Mutating a nanobody against a lipocalin-like protein

The target was a lipocalin-like domain-containing protein from Bacteroidota, possibly a single domain of it. Its site spanned several strands and the loop and helix residues beside them, a surface that mixed hydrophobic side chains, threonines and acids.

Target sequence: MTSLSASGATTTVTSGTWKITLYDDSGNNETSDYTSYSFKFEDDGTLKATSGGTTHLGTWSISDDDDSPEDIDLNIFFAAPEKLEELTDDWDILEYTSSQIRLRDVSGGSGETDLLTFELI

Starting nanobody (VHH), 117 residues: QVQLAESGGGLVQPGGSLRLSCSASGGDITFNIMGWYRQAPGKQRELVASIFNSPAGVTNYADSVKGRFTISRDNVEKRVYLEMNNLKPEDTAVYYCNARRLKTKYWGQGTQVTVSS

Predicted starting complex, target first:
């Protein structure tokens, strides 16, 4: 398991083009809604999601907590379309490798868990 | 309590221009994004334009308004503008200001834009 750091996460996500291999929305596996998308995390904070020759723009960033520097978030934002908007969140990074990024979001009010995994294409 | 206030709507002839403005008040909150949605009678609310609070200033536009509408944001990041040029009858709708902080969305009460001869 790779030691988590903001710089390591940044290097990882910007290293190539990614696909979603898991999206679980509070126990509802919705991965199939994303099989046509590829994702590119640009160095300038632009996030591109491309499907069928159409590219949608969003943003991303990596943040950490000064008091708990191993608590690293991958922040994802899309305004549209609806399925990309659903990915908007401050995702906890559970782990990353050169080819895989595993994310989790836990709802503060309900304790429900969402899971999101990217794999390098 | 955060409140969004729109202004600048009205009646305009096809080919005309309007400028919408939205300001946020009632809280010390920094938004991730601000933007505009619209809803015509009998239609679903749709994104018109949005702008991120980031150095890159990334914008998104609906395909139907690209090249005609321009979104901008002032330096204090709590006000957003929509310049609407070459307006068409199909742009007729109630326009809503929207702001977002993480998963919380804030909405204005809407301003009517009517494009008619």
């Amino acid at each position: 398991m790779t030691s988590l750091s903001a710089s390591g996460a940044t290097t990882t996500v910007t290293s190539g083009t990614w696909k979603i291999t898991l999206y679980d929305d509070s126990g509802n596996n919705e991965t199939s809604d994303y099989t046509s998308y590829s994702f590119k995390f640009e160095d300038d904070g632009t996030l591109k999601a491309t499907s069928g020759g159409t590219t949608h723009l969003g943003t991303w960033s990596i943040s950490d907590d000064d008091d708990s520097p191993e608590d690293i978030d991958l922040n994802i934002f899309f305004a549209a379309p609806e399925k990309l908007e659903e990915l908007t969140d401050d995702w906890d990074i559970l782990e990353y490798t050169s080819s895989q990024i595993r994310l989790r979001d836990v709802s503060g009010g309900s304790g429900e868990t969402d899971l999101l995994t990217f794999e390098l294409i | 309590q955060v409140q969004l206030a729109e202004s600048g709507g009205g009646l305009v002839q096809p080919g005309g221009s309007l400028r919408l403005s939205c300001s946020a008040s009632g809280g010390d909150i920094t938004f991730n994004i601000m933007g505009w949605y619209r809803q015509a009678p009998g239609k679903q609310r749709e994104l018109v334009a949005s702008i991120f609070n980031s150095p890159a200033g990334v914008t998104n536009y609906a395909d139907s308004v690209k090249g005609r509408f321009t979104i901008s944001r002032d330096n204090v990041e709590k006000r957003v503008y929509l310049e609407m040029n070459n307006l068409k009858p199909e742009d007729t709708a109630v326009y809503y200001c929207n702001a977002r902080r993480l998963k919380t969305k804030y909405w204005g009460q809407g301003t009517q834009v009517t494009v008619s001869s």

All structures and outcomes here came from prediction, and none was measured. Residues were numbered sequentially along each chain, with no antibody scheme.

At the start, the binder's Ile33 in CDR1, Phe52 in CDR2 and Arg100 in CDR3 rested against target Phe77. Phe52 also covered target Gly58 and Thr59, and binder Val58 touched target Leu57. In CDR3, Lys103 and Lys105 formed salt bridges with target Asp89 and Glu85, respectively. Each candidate was made from, and compared with, the best design so far, called the reference.

Candidate 1 changed phenylalanine 52 to threonine, and predicted affinity was lower. The binder could not be placed reliably, so there were no new contacts to read. A small polar side chain probably could not replace the ring that had covered target Gly58, Thr59 and Phe77. The starting design remained the reference.

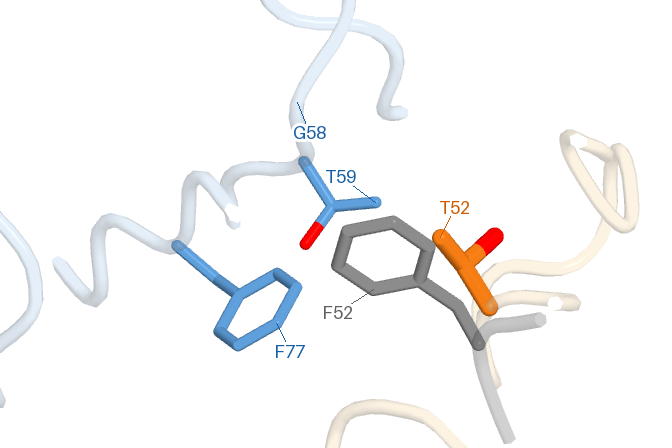
Phenylalanine 52 to threonine, with the old side chain in gray, the new one in orange, and target Gly58, Thr59 and Phe77 in blue. Here and below, any dashes link polar atoms that lie close in one sampled model; the text follows the consensus of the predictions, so the two can differ.

Candidate 2, isoleucine 33 to tryptophan in CDR1, was expected to be a much stronger binder. Tryptophan kept the contact with target Phe77 and extended to Ala79, suggesting that the broad indole covered nonpolar surface beyond isoleucine's reach. Elsewhere, binder Ser54 met target Thr59, binder Ala56 met target Asp44, and binder Lys103 hydrogen-bonded to the backbone of target Glu86. This became the reference.

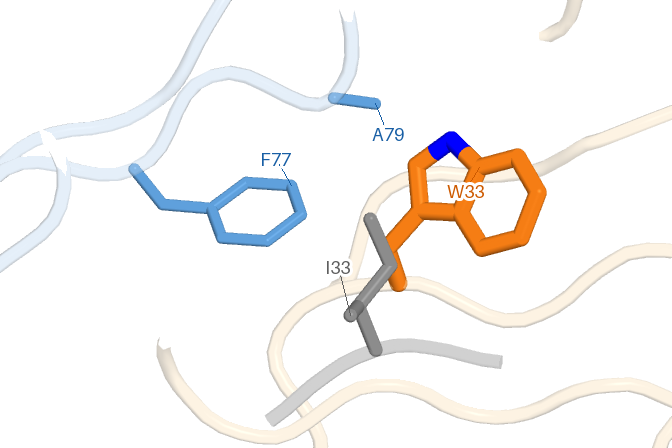
Isoleucine 33 to tryptophan, beside target Phe77 and Ala79.

Candidate 3 took phenylalanine 52 to isoleucine. Predicted affinity was lower, and the mutation was dropped. In the reference, the ring lay across target Leu57, Gly58, Thr59 and Phe77, whereas isoleucine reached only Gly58 and Thr59. Binder Ser54, Ala56 and Leu102 also lost their respective contacts with target Thr59, Asp44 and Asp89. Hydrophobic character alone seemed insufficient here.

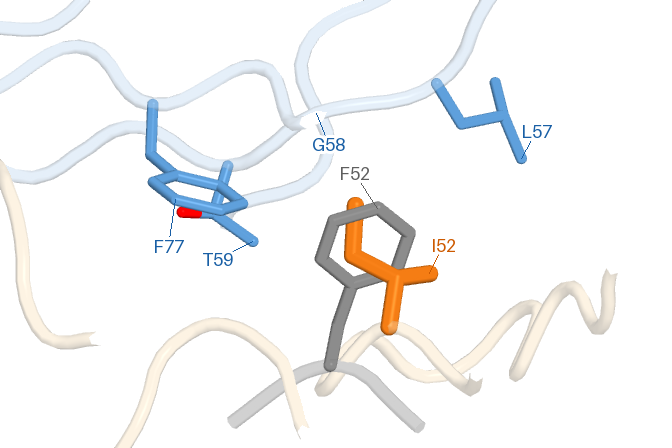
Phenylalanine 52 to isoleucine, with target Leu57, Gly58, Thr59 and Phe77.

Candidate 4 combined tryptophan 33 to tyrosine with arginine 100 to tryptophan, and was expected to be a much weaker binder. No dependable pose emerged. The mutations removed the indole lying on target Phe77 and Ala79, along with an arginine that touched Phe77 and hydrogen-bonded to the Ala79 backbone. Either loss could have mattered, and neither mutation was kept.

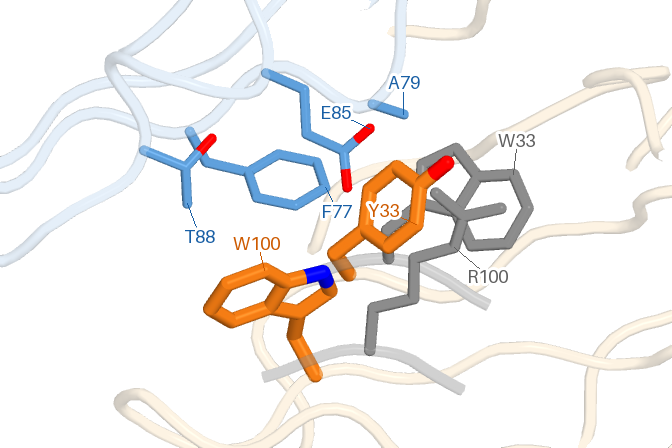
Tryptophan 33 to tyrosine and arginine 100 to tryptophan, with target Phe77, Ala79, Glu85 and Thr88.

In candidate 5, alanine 56 to leucine in CDR2 gave much lower predicted affinity. The alanine had sat against target Asp44, and a larger hydrophobic group may have been hard to fit beside that carboxylate. The modelled complex was too uncertain to confirm this. Ala56 stayed.

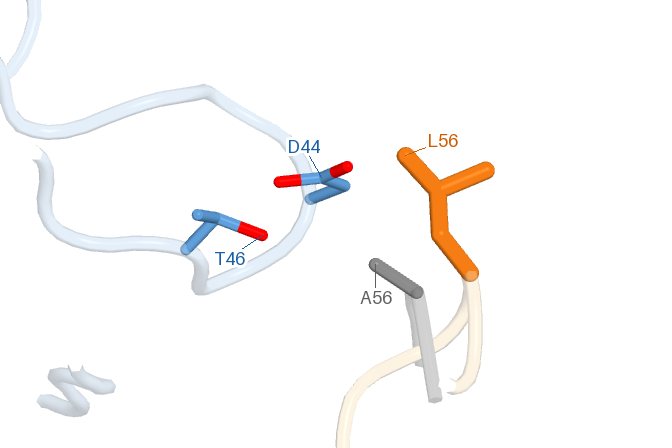
Alanine 56 to leucine, near target Asp44 and Thr46.

Candidate 6 paired asparagine 32 to glycine in CDR1 with phenylalanine 52 to valine. Predicted affinity was much lower, and the reference stood. Both original side chains had touched target Phe77, and without them the binder had no convincing placement. Less coverage of that ring or a more flexible CDR1 could have contributed, but this candidate did not separate the effects.

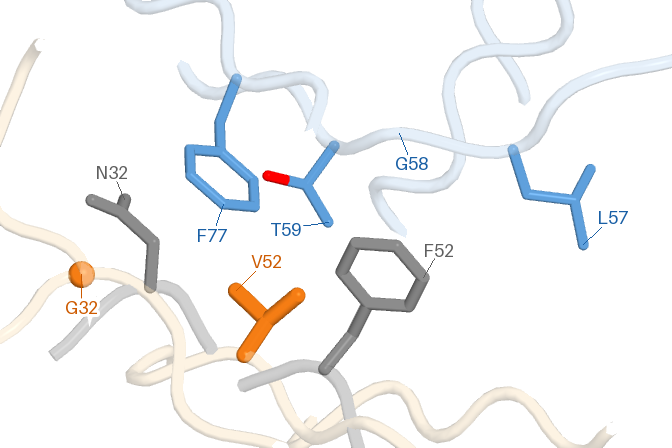
Asparagine 32 to glycine and phenylalanine 52 to valine, with target Leu57, Gly58, Thr59 and Phe77.

Candidate 7 changed phenylalanine 52 to proline and was expected to be a far weaker binder. It gave no trustworthy pose and was set aside. Proline lacks the ring's reach and also constrains the backbone, so it may have both uncovered the target strands and distorted CDR2.

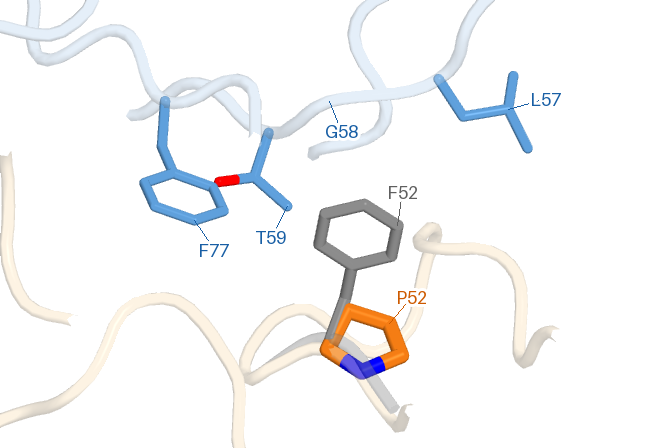
Phenylalanine 52 to proline, laid onto the earlier design's pose, with target Leu57, Gly58, Thr59 and Phe77.

Candidate 8 carried phenylalanine 52 to valine alone, and its predicted affinity was much lower. Valine touched only target Thr59, leaving Leu57, Gly58 and Phe77. Binder Lys103 traded a contact with target Glu86 for a salt bridge to Asp89, while binder Ser54 and Leu102 came away from target Thr59 and Thr88. Valine, probably too short, was thus enough for a large predicted loss without the glycine of candidate 6. It was discarded.

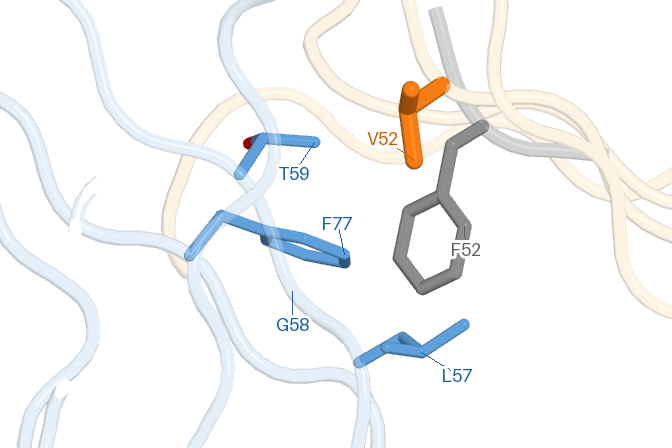
Phenylalanine 52 to valine, with target Leu57, Gly58, Thr59 and Phe77.

With phenylalanine 52 to aspartate, candidate 9 was expected to be a much weaker binder. Its position on the target was unresolved. A likely cost was placing a negative charge against the largely nonpolar patch around target Leu57 and Phe77, on an already acidic protein. The reference did not change.

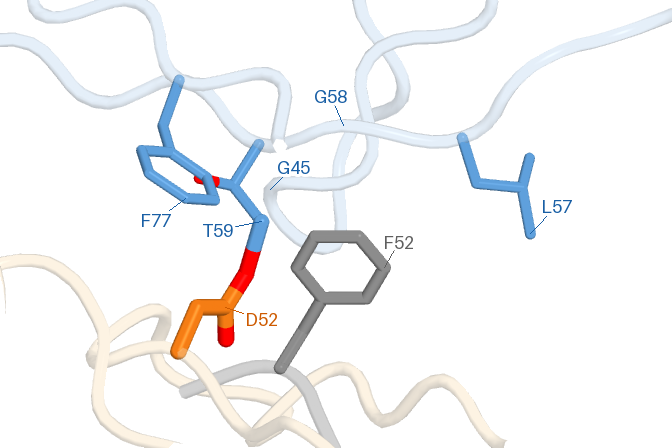
Phenylalanine 52 to aspartate, with target Gly45, Leu57, Gly58, Thr59 and Phe77.

Candidate 10 joined phenylalanine 52 to leucine with valine 58 to histidine, and predicted affinity was higher. Leucine preserved the contacts with target Leu57, Gly58, Thr59 and Phe77, perhaps because it branches farther from the backbone than isoleucine or valine. Histidine lay against target Leu57 as valine had.

Binder Asn32 gained a hydrogen bond to target Thr59, and the bond from binder Lys103 moved from the backbone of target Glu86 to that of Thr88. Binder Ser54 and Ala56 lost their contacts with target Thr59 and Asp44. Neither mutation could be credited alone, and both joined Trp33 in the new reference.

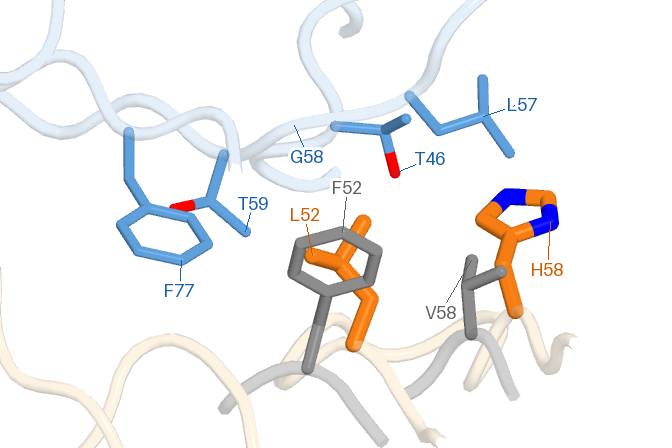
Phenylalanine 52 to leucine and valine 58 to histidine, with target Thr46, Leu57, Gly58, Thr59 and Phe77.

Candidate 11, leucine 102 to histidine in CDR3, had much lower predicted affinity. Leucine had lain against target Thr88 and Asp90, and histidine replaced that with a hydrogen bond to Asp90. Binder Arg100 gained a bond to the backbone of target Ala79, and binder Lys103 a salt bridge to target Asp89, but the hydrogen bonds to target Thr59 and the Thr88 backbone disappeared. The new polar contacts apparently did not make up for leucine's fit, and Leu102 was retained.

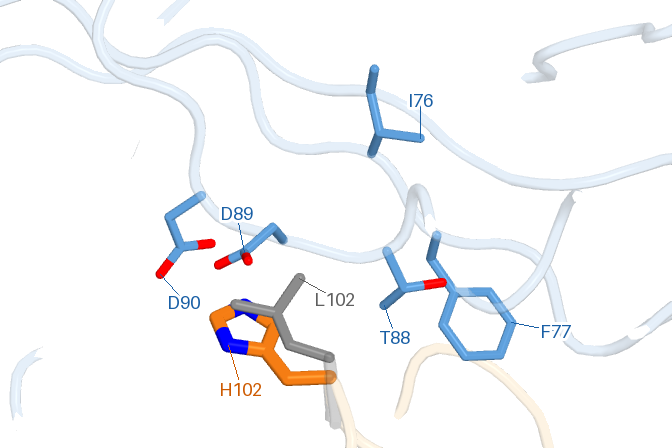
Leucine 102 to histidine, with target Ile76, Phe77, Thr88, Asp89 and Asp90.

Candidate 12 changed serine 54 to asparagine in CDR2 and was expected to be a stronger binder. Serine had only grazed target Thr46, whereas asparagine formed a hydrogen bond with it. The longer amide side chain plausibly closed the gap to this polar partner. Asn54 was carried into the new reference.

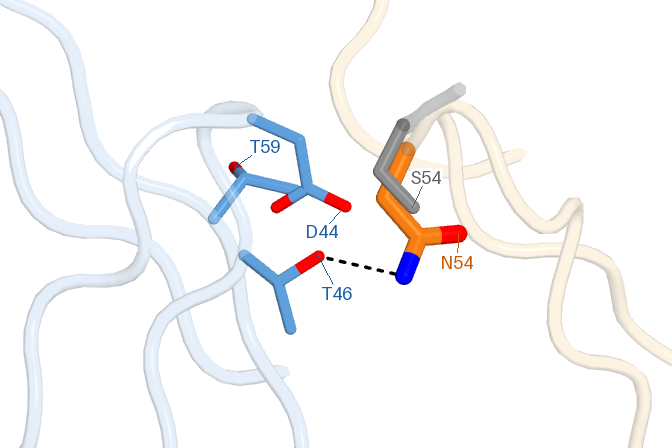
Serine 54 to asparagine, with target Asp44, Thr46 and Thr59.

For candidate 13, proline 55 to leucine in CDR2, predicted affinity was lower. Leucine kept proline's contact with target Asp44 and added a hydrogen bond between their backbones. Binder His58 and Lys103 gained contacts with target Thr46 and Glu86, while binder Asn32 lost its bond to target Thr59. The contacts did not clearly explain the result, though proline's rigidity may have helped shape the loop. Pro55 stayed.

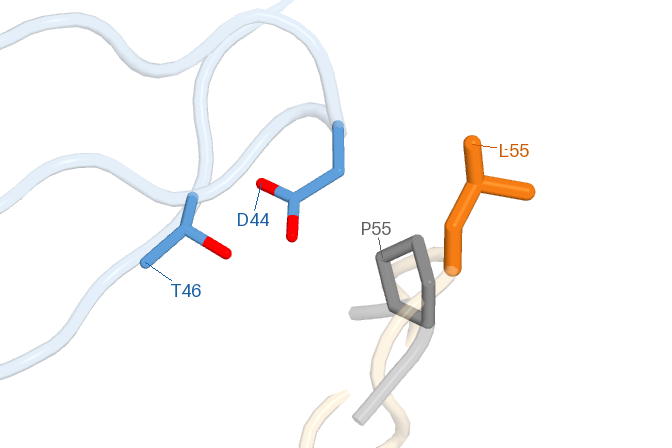
Proline 55 to leucine, beside target Asp44 and Thr46.

Candidate 14 took lysine 103 to arginine and left predicted affinity essentially unchanged. Like lysine, arginine touched target Thr88 and bonded to its backbone. It also bonded to the backbone of target Glu86 and turned the Asp89 contact into a salt bridge. These additions brought no evident benefit, possibly because polar groups must shed water to pair up. The reference kept lysine.

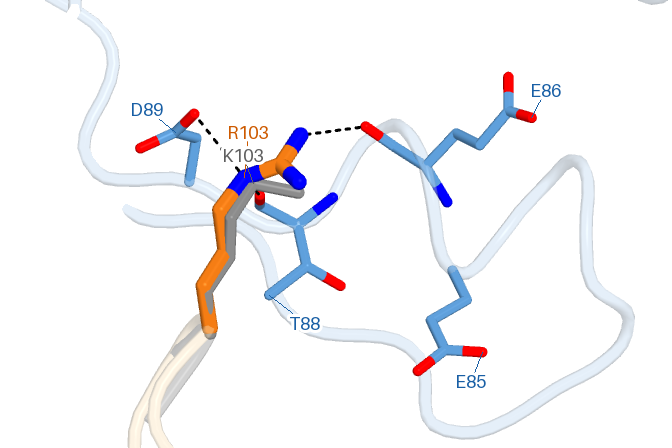
Lysine 103 to arginine, with target Glu85, Glu86, Thr88 and Asp89.

Candidate 15 combined proline 55 to arginine with arginine 100 to glycine. It was expected to be a much weaker binder and was not kept. No reliable complex was obtained. Proline had rested on target Asp44 and arginine on target Phe77, and replacing them may have loosened both CDR2 and CDR3, but the share of each was unknown.

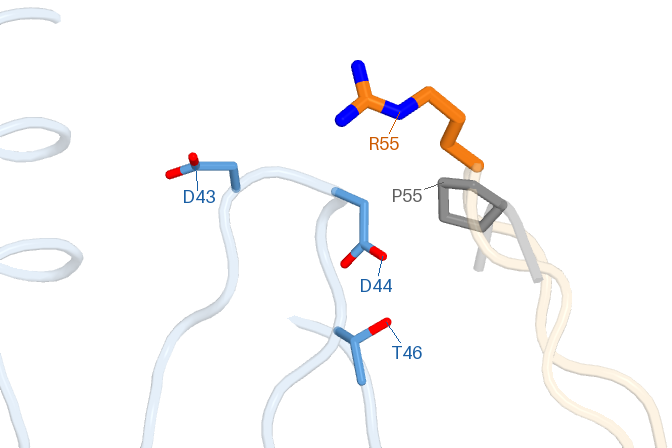
Proline 55 to arginine, near target Asp43, Asp44 and Thr46.

Candidate 16 carried leucine 52 to isoleucine and proline 55 to serine, and predicted affinity was much lower. Isoleucine held target Leu57, Gly58 and Thr59 but missed Phe77, while serine bonded to the backbone of target Asp44. Binder Asn54 gained a bond to the backbone of target Gly45, and binder Ala56 and His58 met target Asp44 and Thr46. Binder Asn32 lost its bond to target Thr59. The missing Phe77 contact echoed candidate 3, although the serine could also have contributed. Both mutations were dropped.

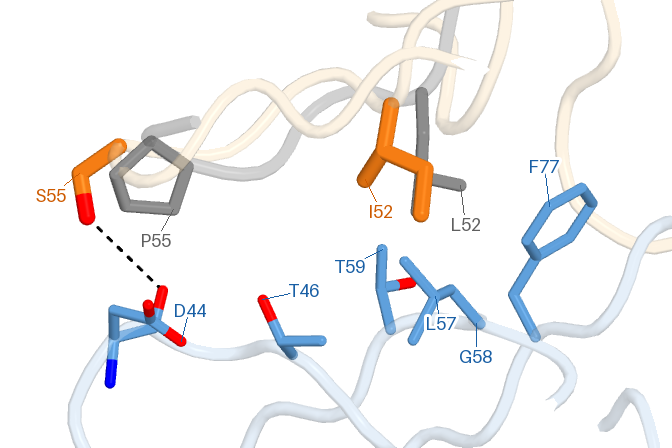
Leucine 52 to isoleucine and proline 55 to serine, with target Asp44, Thr46, Leu57, Gly58, Thr59 and Phe77.

Candidate 17, asparagine 54 to glycine, was expected to be a far weaker binder. The hydrogen bond to target Thr46 vanished, and glycine made no consistent contact in its place. This supported a role for the amide, though extra loop flexibility may have added to the loss. Asn54 remained.

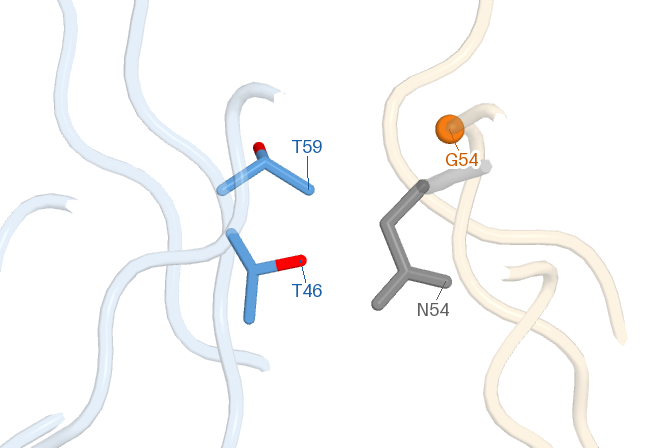
Asparagine 54 to glycine, with target Thr46 and Thr59.

In candidate 18, asparagine 32 to tyrosine came with leucine 102 to valine. Predicted affinity was much lower, and the pose was too doubtful to interpret. Tyrosine may have been too bulky where asparagine had bonded to target Thr59 and touched Phe77, and valine may have been too short to span target Thr88, Asp89 and Asp90. Neither mutation was tested alone or carried forward.

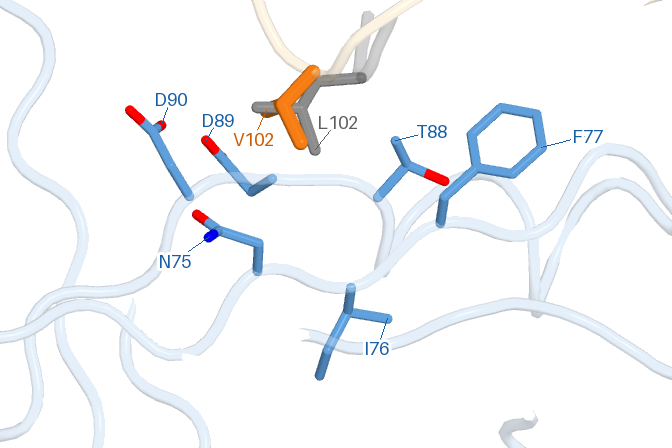
Leucine 102 to valine, with target Asn75, Ile76, Phe77, Thr88, Asp89 and Asp90.

Candidate 19 changed tryptophan 33 to isoleucine and leucine 102 to lysine, giving much lower predicted affinity. Isoleucine touched target Phe77 but no longer Ala79, and lysine exchanged leucine's broad contact for a salt bridge to target Asp90. Binder His58 met target Thr46, while binder Asn32 lost its bond to target Thr59. Undoing the mutation of candidate 2 was probably costly, so the lysine could not be judged separately. The reference held.

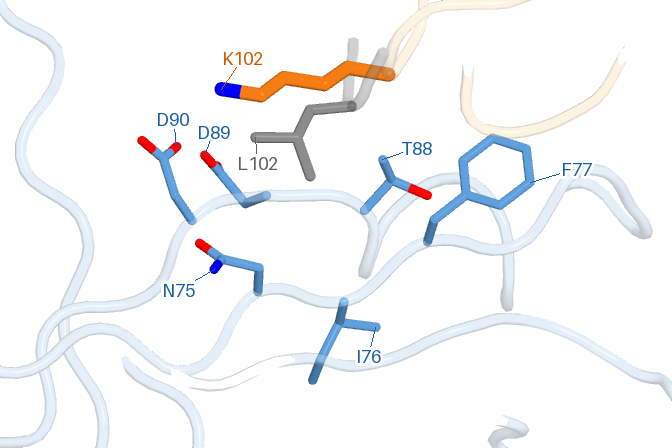
Leucine 102 to lysine, with target Asn75, Ile76, Phe77, Thr88, Asp89 and Asp90.

The best design overall was candidate 12, carrying isoleucine 33 to tryptophan, phenylalanine 52 to leucine, serine 54 to asparagine and valine 58 to histidine. Its interface was modelled with confidence, and it was expected to be a much stronger binder than the starting nanobody.

Final sequence: QVQLAESGGGLVQPGGSLRLSCSASGGDITFNWMGWYRQAPGKQRELVASILNNPAGHTNYADSVKGRFTISRDNVEKRVYLEMNNLKPEDTAVYYCNARRLKTKYWGQGTQVTVSS

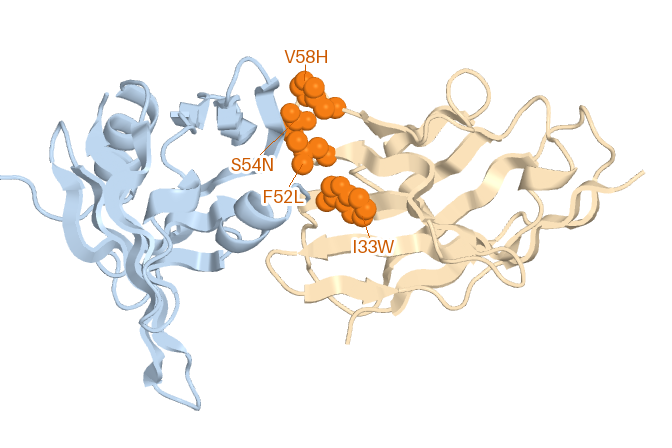
The whole final complex, with the target in pale blue, the binder in pale orange, and the side chains that differ from the start as orange spheres.

The predictions favored a binder that surrounded target Phe77, using Asn32, Trp33, Leu52 and Arg100. They preferred a large aromatic at binder position 33 that also reached target Ala79, and a hydrophobic side chain at 52 that spanned target Leu57 to Phe77. Phenylalanine and leucine both did so, with leucine's advantage seen only alongside His58. Around this core they favored an amide at 54 for target Thr46, proline at 55, a small residue at 56, and leucine at 102 against target Thr88 to Asp90. Lysine and arginine served about equally at 103 near target Asp89, and binder Lys105, never varied, paired with target Glu85.

The predictions disfavored beta-branched residues, proline or aspartate at binder position 52, glycine at 54, leucine at 55 or 56, and histidine at 102. Replacements of Asn32 and Arg100 also fared poorly, though only ever in pairs with other mutations. Extra hydrogen bonds and salt bridges did not reliably raise predicted affinity on this acidic target, and the candidates that improved all kept the contacts around its Phe77 intact.